Mutations in a minibinder against a phosphotyrosine protein phosphatase I domain-containing protein

The target was a phosphotyrosine protein phosphatase I domain-containing protein with this sequence: MADKHKDPPPRDGDSRLTVLFVCAHNSARSQMAEAYVDRLFPGRFLASSAGTEPTTLSPAVIEVMAEEGIDLSGHRAKNVNEFLGRTFDYVVTVCDQARESCPYFPGGGQRLHQSFADPSRCAGDRMEILACVRRIRDEIRAWLIGLWGET

The starting minibinder had this sequence: MSKLRKFMIDMARSVGDEKAAAFLEDMSEAILINMFKGNKSFIEQNPNMTPDLVRMYKELKKEYLQ

Here is the predicted structure of the unmutated complex.
């Protein structure tokens, strides 16, 4: 089931900063980033994610996130157009294609960019694909800690 | 193999995603049900659905999306 309460804008009195992660397909990188913001920074951020050309959640990504106790199996890939007209404190593109294709979001929030390798390009047998996706997962987690973690 | 698992694997193959198909063989039925519910839009927009896939989807939709 899609997490509908995270997609609407925050209500009055909610002090959380809003962040939208955007990649091409919303099948992997932006989904992992959204989930890690929720895990690492509860109470500080309200995260959403979207794709410029959405597809479906990657099974390998579901598996590696389950290793972290995070269940993505009910998530849906969302089109970035579903978020047009909203404002975000941060809009974060996580692949180069999304940086070029992500529409403008008004409201004076910050636009950030950090490219990560595409998990769909991981190759080999099952163990090799999982190890490759896990490395990308860990890079995203570490980047978020560096960005918004306490010193 | 359950009807849901066979459908999900055949759907992945219909878009050329053999890696996804291989993972779907081993995922638990509970995970497959959640993925099926989350993929409604993508499934309904897939231009590569065979008549068999369309029929399977209609049956599964009645079971899990009602």
């Amino acid at each position: 089931m899609a997490d509908k309460h995270k997609d609407p804008p925050p209500r009055d009195g909610d002090s959380r900063l809003t962040v939208l992660f955007v990649c091409a397909h919303n099948s992997a990188r932006s989904q992992m980033a959204e989930a890690y913001v929720d895990r690492l920074f509860p109470g500080r951020f309200l995260a959403s994610s979207a794709g410029t050309e959405p597809t479906t959640l990657s099974p390998a990504v579901i598996e590696v996130m389950a290793e972290e106790g995070i269940d993505l199996s009910g998530h849906r890939a969302k089109n970035v157009n579903e978020f047009l007209g909203r404002t975000f404190d941060y809009v974060v593109t996580v692949c180069d294609q999304a940086r070029e294709s992500c529409p403008y979001f008004p409201g004076g929030g910050q636009r950030l960019h950090q490219s990560f390798a595409d998990p769909s390009r991981c190759a080999g047998d099952r163990m090799e694909i999982l190890a490759c996706v896990r490395r990308i997962r860990d890079e995203i987690r570490a980047w978020l800690i560096g960005l918004w973690g306490e010193t | 193999m359950s009807k849901l698992r066979k459908f999900m694997i055949d759907m992945a193959r219909s878009v050329g995603d053999e890696k996804a198909a291989a993972f779907l063989e081993d995922m638990s039925e509970a995970i497959l049900i959640n993925m099926f519910k989350g993929n409604k839009s993508f499934i309904e927009q897939n231009p590569n659905m065979t008549p068999d896939l369309v029929r399977m989807y209609k049956e599964l939709k009645k079971e899990y999306l009602q």

All structures and changes in binding described here came from prediction, not measurement.

The first candidate carried the binder mutations K19R, M35L and N39P, and the predicted effect was strongly negative. In the starting design, K19 hydrogen-bonded to the backbone of target S120 and C122 and lay against I129. Binder M35 met target I62 and S73, and binder N39 touched target T56. The candidate had no reliable bound structure. Proline lacks a backbone amide hydrogen and may have disturbed the binder's third helix. The starting design remained the parent, the best design so far and the basis for further mutation.

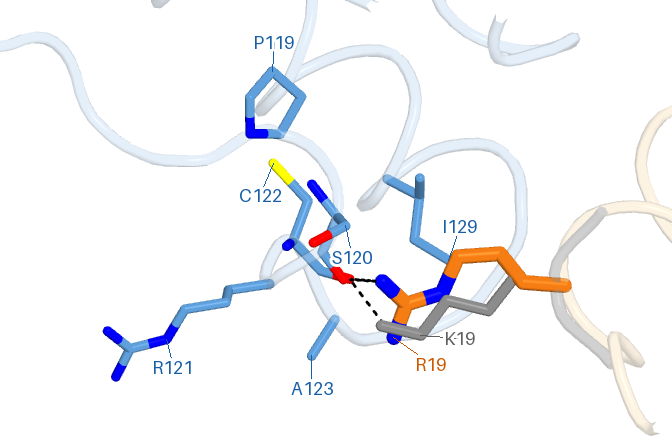
K19R is shown with the old side chain in gray, the new one in orange, and target residues including S120, C122 and I129 in blue. The close-ups each come from a single predicted structure, whose polar contacts are dashed; the text counts only contacts that most of the models share.

A20F with F42Y was predicted to be very harmful. The small A20, in the binder's second helix, had rested on target P59, and binder F42 on the target loop residues T55 and T56. No dependable contacts emerged for the replacements, but a phenyl ring may have been too large for the space beside P59.

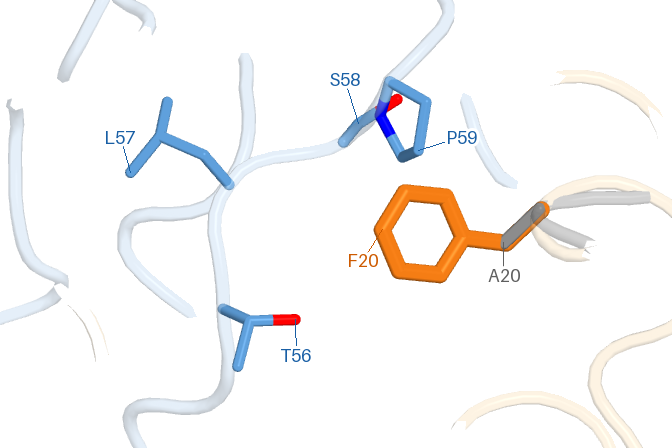
A20F is overlaid on the parent's pose beside target T56, L57, S58 and P59.

The combination of A20E, F23L and M27Q was predicted to be severely damaging. Binder F23 had bridged two target helices, touching P59, A60 and E63 on one and R126, I129 and L130 on the other, while binder M27 covered target P59 and I62 from a loop. Shrinking F23 and making nearby residues polar plausibly eroded this largely nonpolar patch, although the candidate's placement was uncertain.

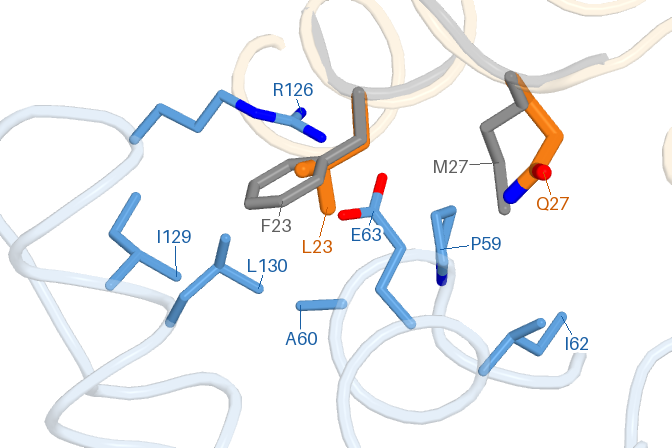
F23L and M27Q are overlaid on the parent's pose near target P59, I62, R126 and L130.

For N39G with F42M, the predicted effect was positive. Both lay in the binder's third helix. G39 gave up the contact with target T56, whereas M42 kept the packing against target T55 and T56. Binder I31 also eased away from target S73. Flexible methionine may have suited the threonine loop, but the contacts did not explain the gain, and neither mutation was tested alone. This candidate became the parent.

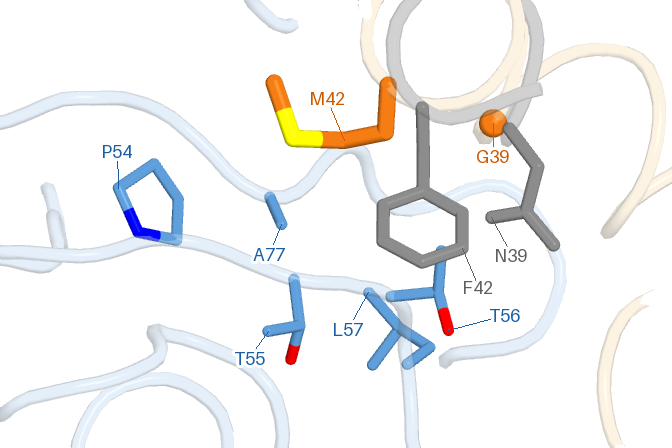
F42M and N39G are shown with target P54, T55, T56, L57 and A77.

Adding I31Y and M35L had a strongly negative predicted effect. In the parent, I31 only grazed target I62 and S73, while M35 packed against both and made a backbone-to-backbone hydrogen bond with S73. The candidate could not be placed reliably. Branched leucine may have fitted less well than methionine, or tyrosine may have crowded the same surface.

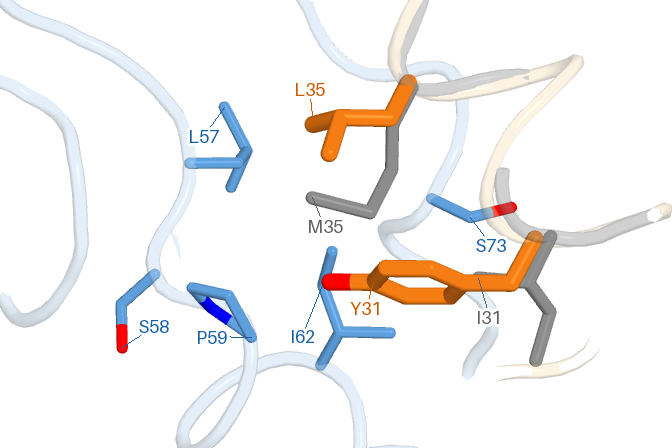
M35L and I31Y are overlaid on the parent's pose near target L57, P59, I62 and S73.

F23H and G38N together were predicted to be highly damaging. Histidine kept a ring at position 23, but a smaller, more polar one, probably less suited to target I129 and L130. Asparagine added a side chain where binder G38 had skimmed target G74, H75 and R76. Without a trustworthy complex, both remained possible causes.

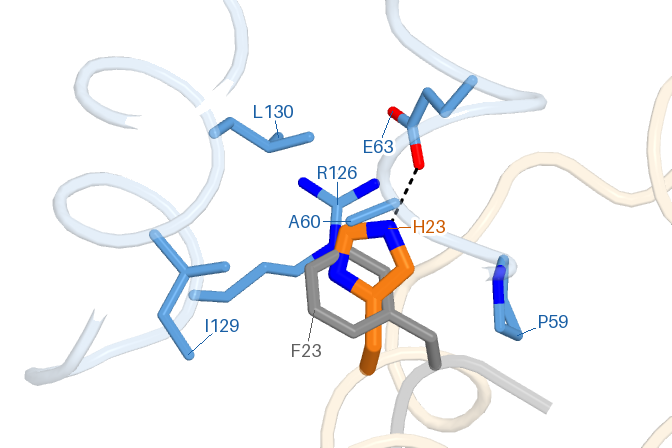
F23H is shown among target P59, A60, E63, R126, I129 and L130.

The next candidate, D26W with M35W, had a very negative predicted effect. Binder D26 had only brushed target R126, whereas binder M35 sat directly on target I62 and S73. The new contacts could not be established, but a bulky indole at position 35 might have forced apart the backbones that hydrogen-bonded there.

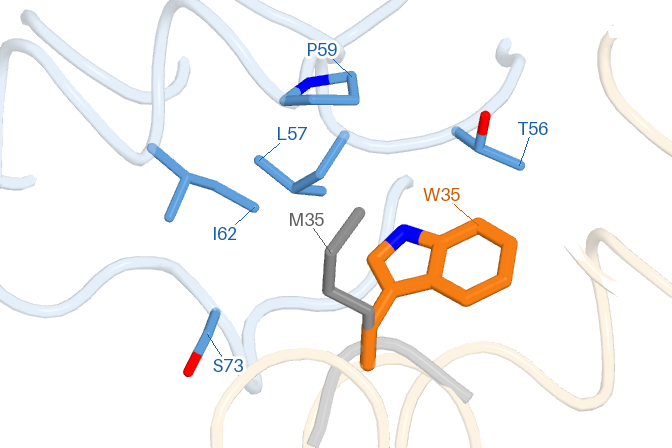
M35W is overlaid on the parent's pose beside target L57, I62 and S73.

Introducing F23E, N34Q and M42L was predicted to do great harm, and no convincing complex resulted. Glutamate put a negative charge where the ring had met hydrophobic residues and the target's own E63, a likely mismatch. Glutamine lengthened the side chain that had hydrogen-bonded to target S73, and leucine changed the shape facing target T55 and T56.

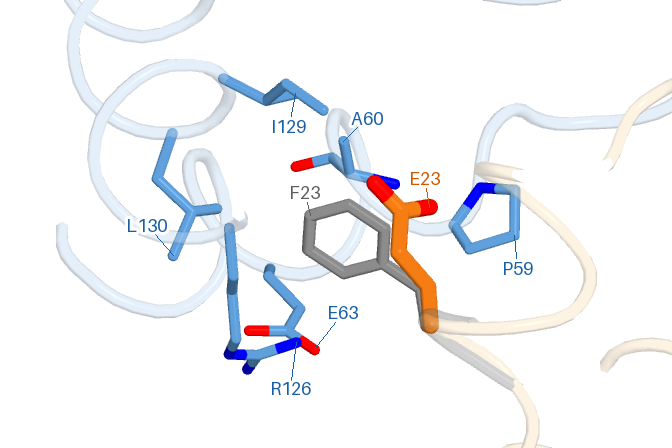
F23E is overlaid on the parent's pose among target E63, R126, I129 and L130.

The predicted effect of F23N with I31V was sharply negative. Binder I31 had made only glancing contact, so suspicion fell mainly on position 23, where a small polar amide could hardly cover both target helices as the phenyl ring had. The modelled arrangement was too uncertain to confirm this.

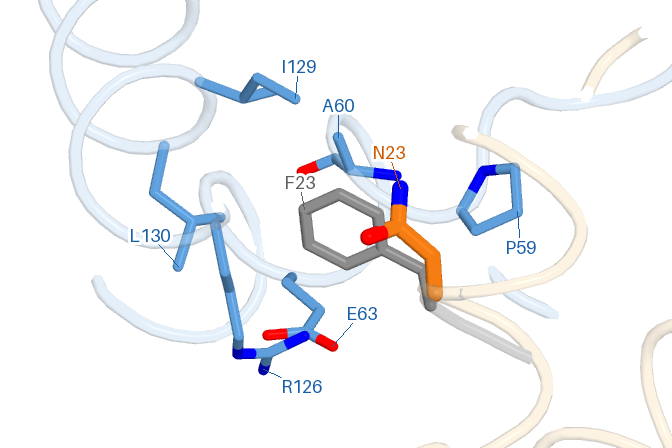
F23N is overlaid on the parent's pose near target P59, A60, I129 and L130.

F23L, N34D and M35W were jointly predicted to be very damaging. They removed the ring between the target helices and altered both binder residues that hydrogen-bonded to target S73. Unlike asparagine, charged aspartate cannot donate a hydrogen bond from its side chain. No clear binding geometry remained from which to apportion the loss.

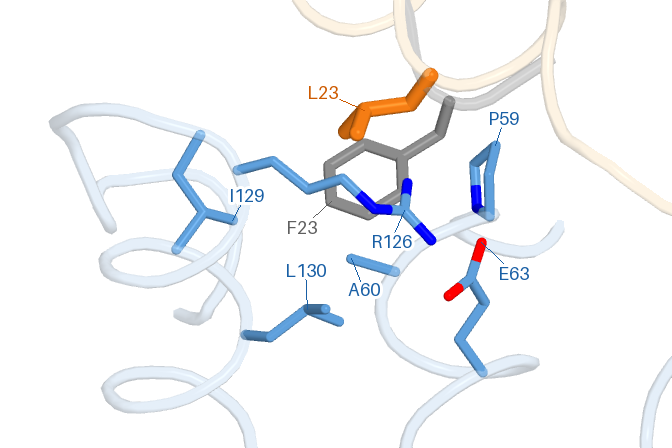
F23L is overlaid on the parent's pose beside target P59, E63, R126 and I129.

Pairing K19R with D26I was predicted to be markedly harmful. Arginine retained the positive charge, but its broad, flat end may not have reproduced lysine's hydrogen bonds to the backbone of target S120 and C122. Isoleucine removed a negative charge near target R126. The candidate's position was unresolved, leaving both explanations tentative.

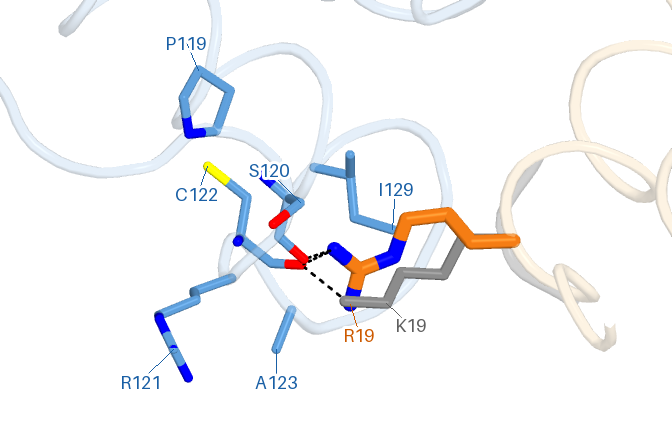
K19R is shown beside target S120, R121, C122 and I129.

With D26Q, G38H and M42N, the predicted effect was heavily negative. These mutations neutralized the binder's charge near target R126, added bulk beside target G74 to R76, and put a short polar group where methionine had packed against target T55 and T56. Any could have contributed, and no credible bound structure distinguished them.

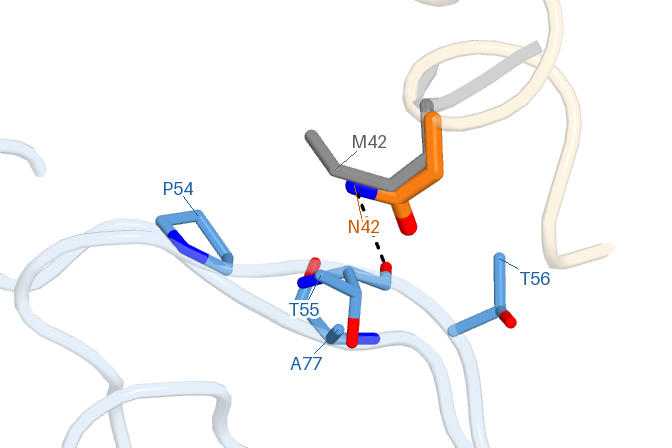
M42N is shown with target P54, T55, T56 and A77.

The set K19L, N34H and G38Y was predicted to be severely harmful. Leucine could not form lysine's side-chain hydrogen bonds, histidine replaced the amide bonded to target S73, and tyrosine brought a large ring close to the target loop at H75. Lost hydrogen bonds or crowding were plausible causes, though the new contacts were undefined.

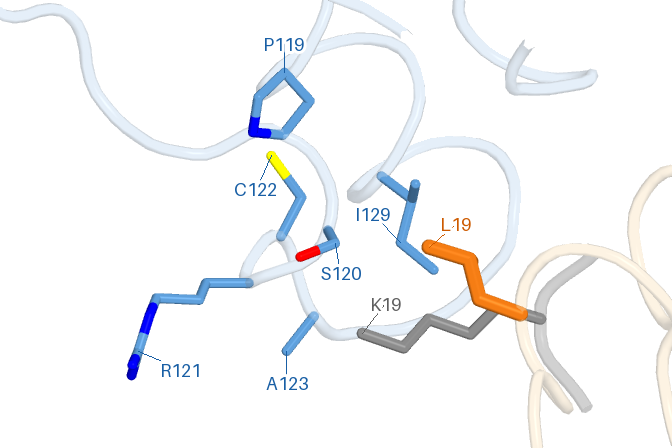
K19L is shown near target S120, C122 and I129.

Combining F23I, I31S and S41Y gave a large negative predicted effect. Binder I23 still touched target P59, A60, R126 and L130, but no longer reached E63 or I129. Binder S31 only grazed target S73, and Y41 found no lasting partner where serine had brushed target R76. New packing of binder D26 on target R126 and binder M27 on target E63 did not compensate. This suggested that position 23 needed reach as well as hydrophobicity, although the other mutations may have contributed.

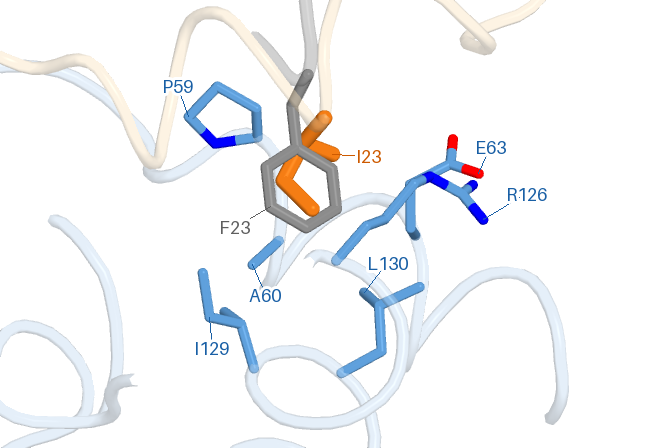
F23I is shown among target P59, A60, E63, R126, I129 and L130.

A20L and D26T were predicted to be highly damaging as a pair. Leucine enlarged the side chain resting on target P59, and threonine removed the charge near target R126. The complex was poorly defined, but crowding at position 20 would also fit the earlier results with phenylalanine and glutamate.

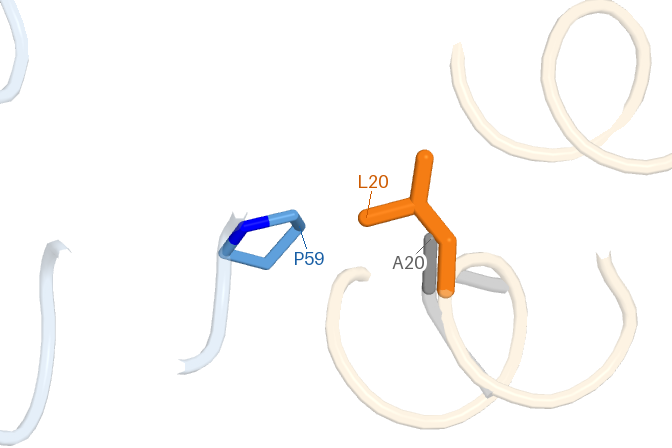
A20L is overlaid on the parent's pose next to target P59.

The mutations K19I, M35H and M42I were together predicted to be advantageous. Binder I19 lost the hydrogen bonds to target S120 and C122 but stayed against I129, a suitable nonpolar partner. Binder H35 packed against target L57 and I62 instead of I62 and S73, while keeping the backbone hydrogen bond to S73. Binder I42 retained target T55 and T56 and also reached P54 and A77. Elsewhere, binder I31 regained target S73, while binder F23 lost target P59 and binder M27 lost target I62. Broader packing on the target's loops may have outweighed the losses, though no single mutation could be credited. All three were kept.

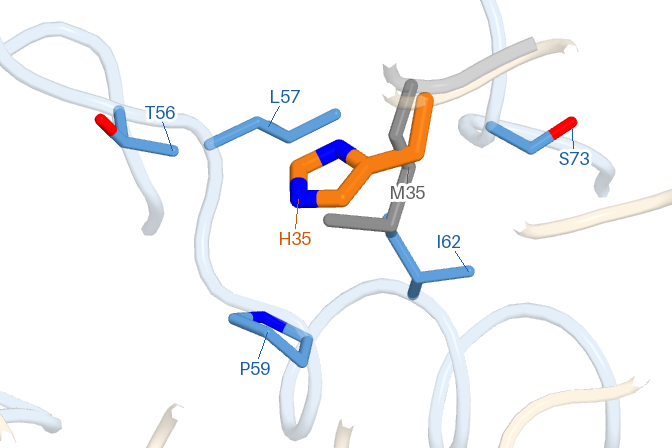
M35H is shown with target T56, L57, P59, I62 and S73.

That candidate was the best overall and was predicted to be a large improvement on the start. It carried K19I, M35H, N39G and F42I, the last by way of methionine. Its confidently modelled interface also included a salt bridge between binder D26 and target R126.

Its sequence was: MSKLRKFMIDMARSVGDEIAAAFLEDMSEAILINHFKGGKSIIEQNPNMTPDLVRMYKELKKEYLQ

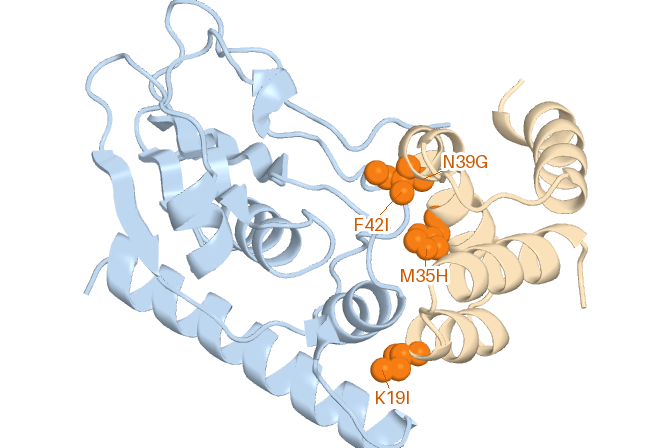
The whole final complex is shown with the target in pale blue, the binder in pale orange, and side chains that differ from the start as orange spheres.

Against the target's helices, the predictions favored phenylalanine at binder position 23, spanning target A60, E63, R126, I129 and L130. Around it they favored a small A20 and nonpolar L24 and M27 against target P59, with an acidic D26 near target R126. Isoleucine at position 19 could serve against target I129, so lysine's hydrogen bonds were dispensable in that combination.

Along the target's loops, the predictions favored binder I31 and a hydrogen-bonding N34 beside target S73, histidine at 35 reaching target L57 with its backbone bond to S73 intact, and isoleucine at 42 against target P54, T55, T56 and A77. Glycine was accommodated at 39. They disfavored candidates with smaller or polar residues at 23, larger residues at 20 or 38, no charge at 26, leucine or tryptophan at 35, or proline at 39. Because every candidate carried several mutations, these preferences were inferred from combinations rather than established one position at a time.